# Mutational analysis of a minibinder against an archaeal Toprim domain-containing protein

The target was a Toprim domain-containing protein from Archaea.

Target sequence: MGDHEKTQNRTKNNRLVADELRQHLHNMGESHILIIVEGFKDKKALANVGIANVFALDRMPLYKVVETVAKKATDCMILTDLDAEGKKLYARLNHDLQRHGVRVDNSFREFLFRHTSLRQIEGLDSYFKKI

Starting binder sequence: MISEEDVERIAKEVAEKLSKKNLVSVEAKSEDETLSFRLKRFPDGEIIAGASLKRKGPSGYPSMLPRSKSGKGELSLEELIEQLEKVAKV

In silico complex, binder last:
Amino acid sequence: MGDHEKTQNRTKNNRLVADELRQHLHNMGESHILIIVEGFKDKKALANVGIANVFALDRMPLYKVVETVAKKATDCMILTDLDAEGKKLYARLNHDLQRHGVRVDNSFREFLFRHTSLRQIEGLDSYFKKI
Amino acid sequence: MISEEDVERIAKEVAEKLSKKNLVSVEAKSEDETLSFRLKRFPDGEIIAGASLKRKGPSGYPSMLPRSKSGKGELSLEELIEQLEKVAKV
């Protein structure tokens, strides 16, 4: 009895999450917000879902990344991986970018963390295709 | 919803702050939407600026709406105010 209802609720909830994910990705692509990712595989995954304004860190010193981004954007998103190392990198970038006058929008990162199992950004396009 | 009065207030605030600062950030908020404008002026005279409208999504997280744009130094202040007004319209 309860297992049947739980399964139906999970399927309904998964459709709602998928619809919201599609809306997030559409809005991000249309807004052209600058998005910082760890590497070129992440950048490719975002391009495959229609998001082109992406800056890959690619092992650059963080101070150079912050200076470069601060010269070209008032707002950005940080999509480093959602694992422990990616969270540390996020925290450092978030702090430094805000000190340089760049507002960080964390809404999509928080959505991914709370509502999806995705933890590696390079898998975003494959994740999106399955839903 | 963000009103025409909210847009006018932001435009006046932008104009006032630009006479005094090289970094301007202004917002208008409603229950479900945030309209914002940010501008940075550099010592060489270059300007970057952007406007956005964020609306709460079904899960309650804000998201950028397709009407917003950020860019480097290629828009005049007048053009940015026009974009802010366009971003605020539904």

All structures and binding effects described here were computed, not measured.

## 1. Position 38

Mutating R to Y at binder position 38 caused a large decline in predicted affinity. On strand 2, arginine had hydrogen-bonded to the backbone of target T74 and G101 and formed a salt bridge with D75. The variant could not be placed reliably, perhaps because tyrosine lacks arginine's charge and multiple hydrogen-bond donors.

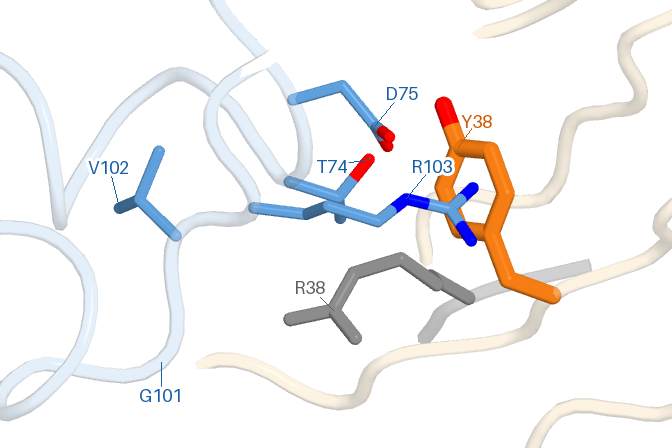
R (gray) to Y (orange) at position 38, overlaid on the parent pose beside target T74, D75, G101 and R103 (blue). Only one of the repeated predictions is pictured each time, with dashes for its possible hydrogen bonds; the discussion ignores those that don't recur across predictions.

## 2. Positions 36, 40 and 69

The variant combining S to Y at position 36, K to A at 40 and K to Y at 69 was predicted to bind worse. Binder S36 had hydrogen-bonded to target R103, and K40 to the target backbone at A70, whereas K69 had no stable partner. Either lost bond could have mattered, but the new pose was uncertain.

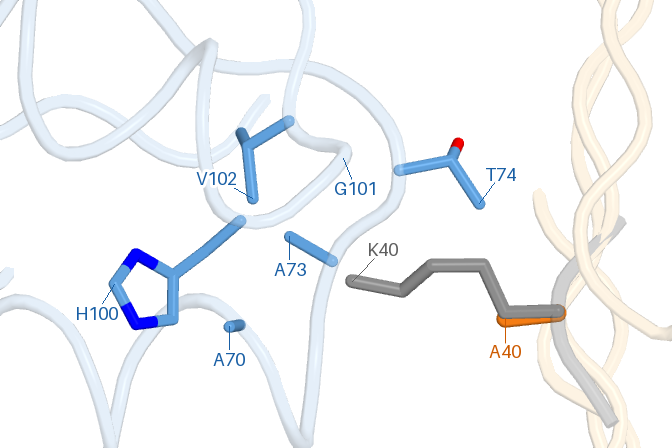
K to A at position 40, overlaid on the parent pose near target A70 and H100.

## 3. Positions 42 and 65

With F to I at position 42 and L to F at 65, modelled binding weakened sharply. Binder F42 had rested against target K71, while L65 only grazed target S31. No dependable complex emerged to show which mutation was responsible.

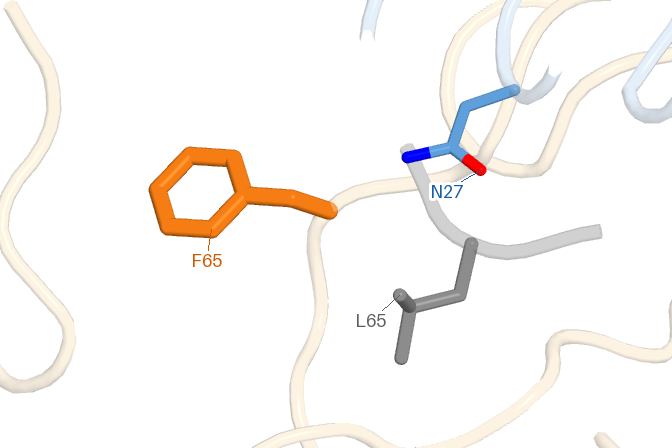
L to F at position 65, overlaid on the parent pose near target N27.

## 4. Position 49

With A to Y at position 49 in place, the binder outperformed the parent sequence in prediction, and the mutation was carried forward. This strand 3 residue only brushed target T74 before and after, so the contacts did not explain the gain.

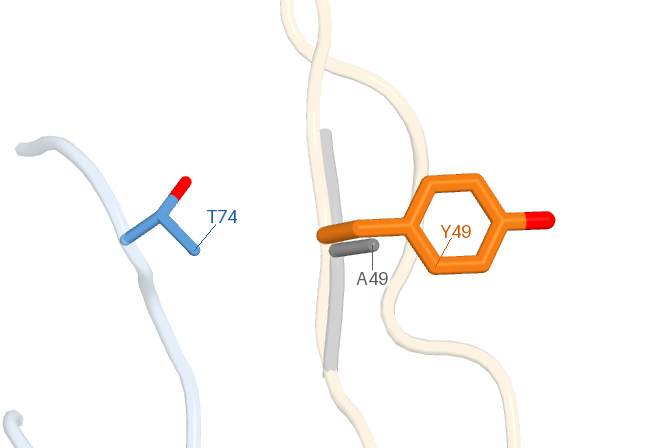
A to Y at position 49, beside target T74.

## 5. Position 40

Mutating K to L at position 40 produced a steep decline in computed affinity and left the pose unresolved. Lysine had hydrogen-bonded to the backbone of target A70 and H100 and lain against G101. Leucine's side chain cannot donate to backbone carbonyls, which probably accounted for the loss.

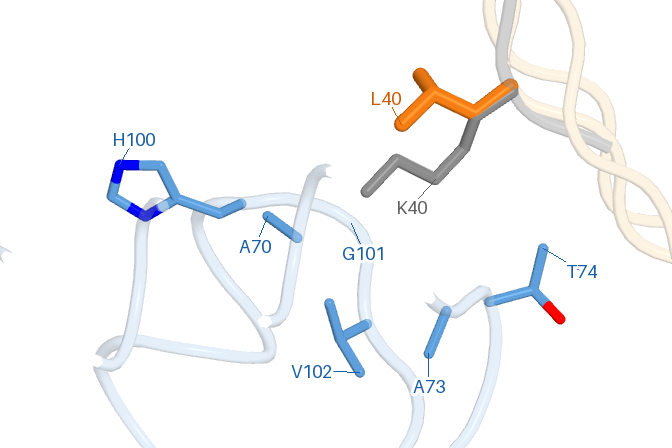
K to L at position 40, overlaid on the parent pose near target A70, H100 and G101.

## 6. Positions 38 and 67

The variant carrying R to E at position 38 and R to Y at 67 was expected to bind far worse and could not be positioned reliably. Binder R67 had made no lasting contact, suggesting position 38 as the cause: glutamate could not donate arginine's hydrogen bonds to the target backbone.

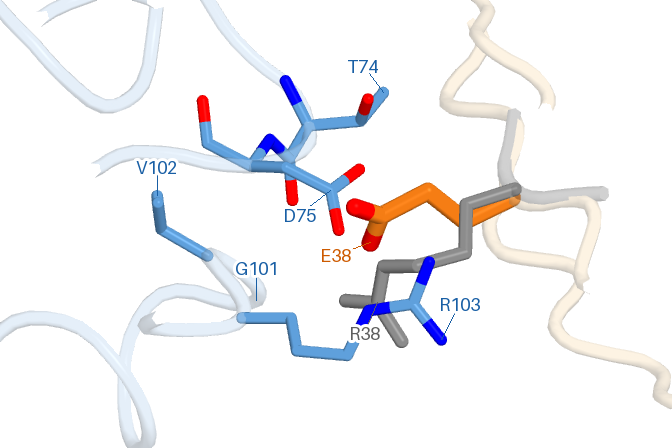
R to E at position 38, overlaid on the parent pose near target T74, D75 and G101.

## 7. Positions 23, 27 and 49

With L to K at position 23, E to D at 27 and Y to T at 49, predicted binding weakened. On strand 1, E27 had formed a salt bridge with target R103, which the shorter aspartate scarcely reached. Positions 23 and 49 remained marginal contacts, although removing the previously favorable tyrosine may also have contributed.

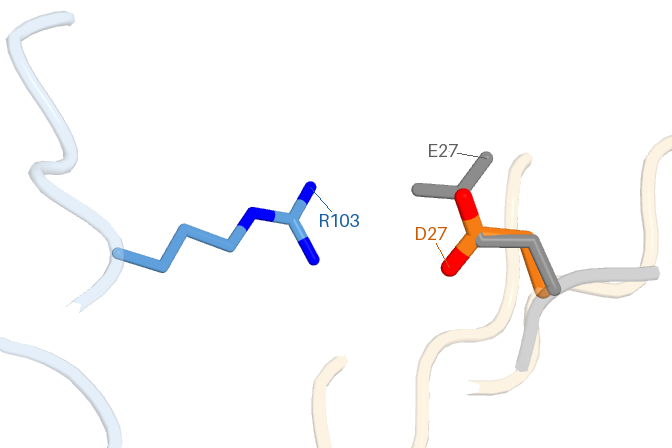
E to D at position 27, beside target R103.

## 8. Positions 40, 62 and 64

With K to T at position 40, P to V at 62 and M to T at 64 in place, the modelled binder fell far below the parent sequence and had no clear pose. Binder M64 had contacted target I33, while P62 lacked a steady partner. Threonine was probably too short to replace lysine's bonds to the target backbone, though its effect was not isolated.

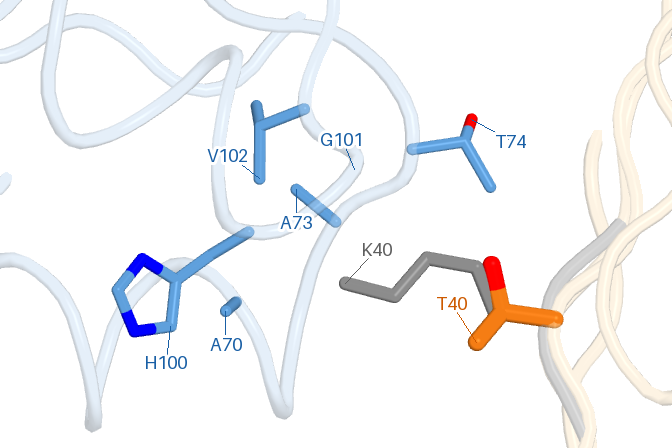
K to T at position 40, overlaid on the parent pose near target A70 and H100.

## 9. Positions 38 and 60

Mutating R to Q at position 38 and G to I at 60 greatly reduced predicted affinity, leaving the binding geometry uncertain. Glutamine donates hydrogen bonds but lacks arginine's reach and charge. Binder G60 had made no regular contact, although isoleucine might have strained its loop.

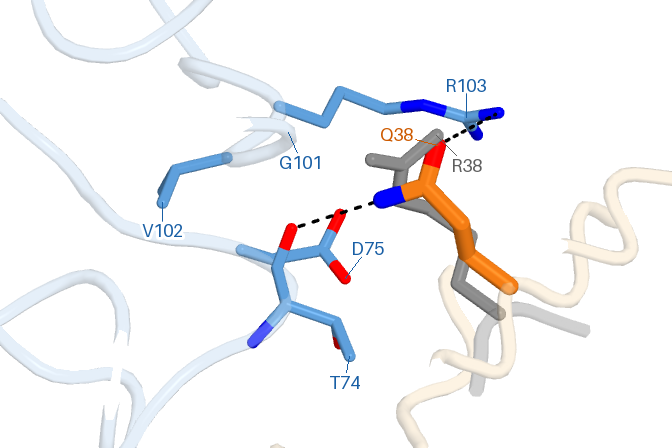
R to Q at position 38, near target T74, D75 and G101.

## 10. Positions 38 and 54

The variant pairing R to Y at position 38 with K to R at 54 was computed to bind far worse, without a trustworthy pose. Binder K54 had formed a salt bridge with target D105. Arginine conserved that charge, and tyrosine at 38 had already been damaging alone, making it the likelier cause.

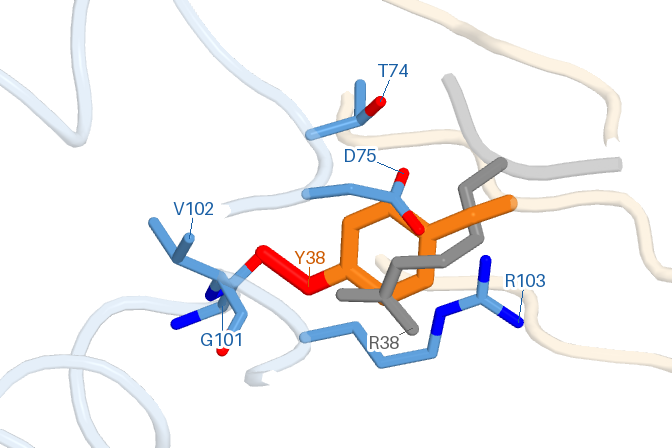
R to Y at position 38, near target T74, G101 and R103.

## 11. Positions 18 and 49

With L to Q at position 18 and Y to F at 49, predicted binding held roughly steady, and the parent sequence was retained. Position 18, on helix 1, stayed outside the interface. Phenylalanine grazed target T74 as tyrosine had, suggesting that the hydroxyl was dispensable. Elsewhere, binder P62 and L65 gained contact with target N27, while M64 left target I33.

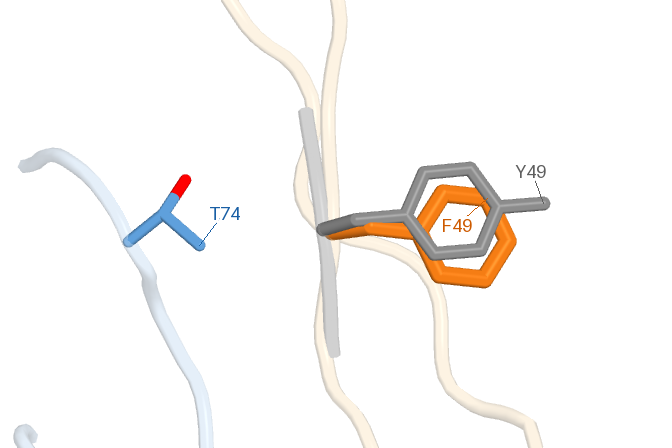
Y to F at position 49, beside target T74.

## 12. Positions 48 and 61

With I to Y at position 48 and Y to R at 61 in place, the binder was predicted to underperform the parent sequence severely. On strand 3, I48 had nestled against target K72, A73 and T74, whereas binder Y61 had no persistent contact. Tyrosine may have been too bulky at 48, but no reliable structure supported this inference.

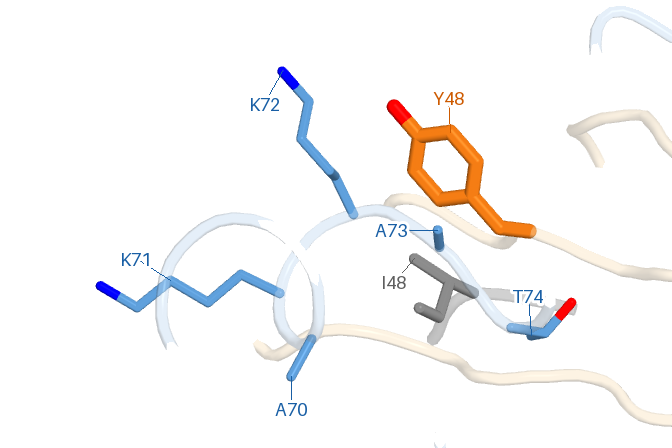
I to Y at position 48, near target K72, A73 and T74.

## 13. Positions 42, 50 and 61

Mutating F to N at position 42, G to S at 50 and Y to F at 61 gave a large improvement in predicted affinity, and this variant became the parent sequence. N42 replaced packing against target K71 with a hydrogen bond to its backbone. S50 hydrogen-bonded to target T74 and D75, where glycine had only skimmed T74.

In the loop, F61 settled against target S107, E110, F111, R114 and H115, and binder P62 gained a backbone hydrogen bond to target S107. Losing the hydroxyl plausibly made the ring easier to bury, but no mutation could be credited individually.

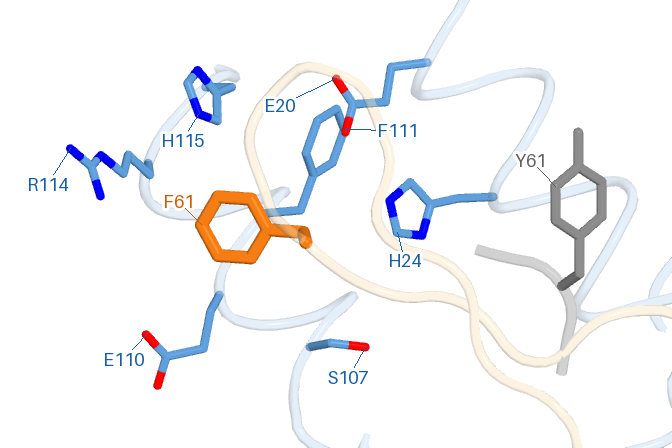
Y to F at position 61, with the previous binder overlaid on the new pose near target E110, F111, R114 and H115.

## 14. Positions 21 and 66

The variant with K to E at position 21 and P to M at 66 was predicted to bind better and was carried forward. Loop position 21 remained unengaged, and M66 merely grazed target N27, whereas proline had contacted target E30. The benefit may have been indirect: binder R38 regained its salt bridge with target D75, G60 made a backbone hydrogen bond to target H115, and F61 reached target V17. Binder P58 and S59, however, lost contact with target E20.

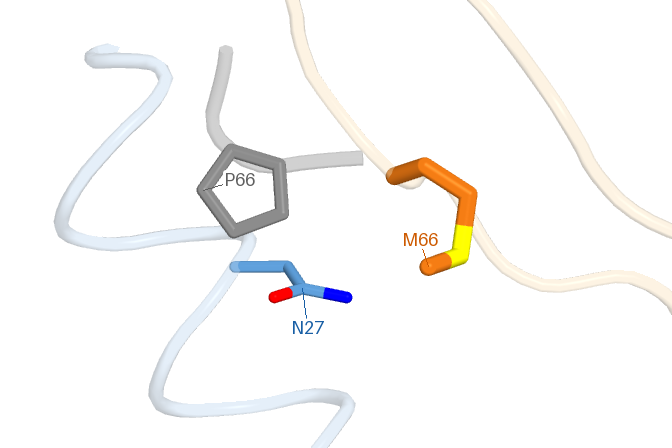
P to M at position 66, with the previous binder overlaid on the new pose near target N27.

## 15. Positions 42, 48 and 60

With N to Y at position 42, I to T at 48 and G to S at 60, computed binding weakened. Y42 exchanged the bond to target K71 for packing there and a hydrogen bond to the backbone of target A70. S60 preserved the bond to target H115. The smaller, polar T48 lost nearly all of isoleucine's packing, a plausible cause, and binder K40 also lost its bond to target A73.

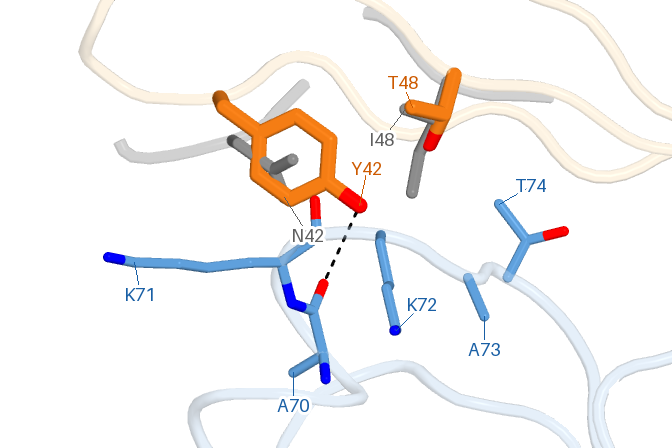
N to Y at position 42 and I to T at 48, beside target A70 through T74.

## 16. Position 39

With L to P at position 39 in place, the binder fell far short of the parent sequence in predicted affinity. Leucine had hardly touched target T74, yet binder E27 and S36 lost their bonds to target R103, and R38 its bond to target G101. Proline, which lacks a backbone amide hydrogen, probably distorted strand 2.

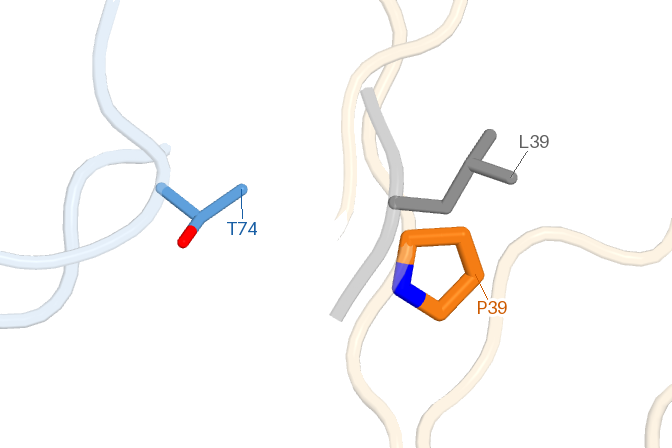
L to P at position 39, near target T74.

## The final design and the target's preferences

Variant 14 was the best overall, with a confidently modelled interface and far better predicted binding than the starting design. It carried E21, N42, Y49, S50, F61 and M66.

Final binder sequence: MISEEDVERIAKEVAEKLSKENLVSVEAKSEDETLSFRLKRNPDGEIIYSASLKRKGPSGFPSMLMRSKSGKGELSLEELIEQLEKVAKV

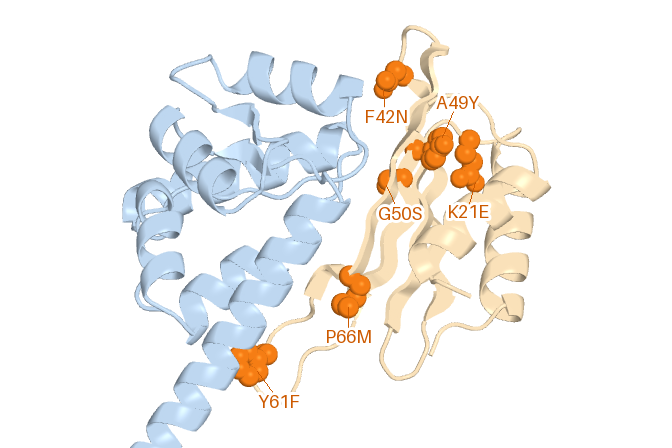
The final complex, with the target pale blue, the binder pale orange and side chains differing from the start as orange spheres.

The predictions favored long, positively charged donors at binder positions 38 and 40, facing the target backbone around A70 to T74, H100 and G101. Beside them, they favored aliphatic packing by I48 and, as a group, the small polar N42 and S50 with a hydrophobic F61, which finally lay against target V17, E20 and H115. An aromatic residue at 49 and the E21 and M66 pair also appeared helpful, despite little direct contact.

The final model retained an acidic E27 and a hydroxyl-bearing S36 against target R103, and a basic K54 against target D105. Nonpolar binder residues completed the interface, with P62 on target F111, M64 on target H24, and L65 on target I33 and M77.

The predictions disfavored every tested replacement of binder R38 or K40, and proline within strand 2. On the weaker evidence of combined mutations, they also argued against shortening E27 or making I48 bulkier or more polar.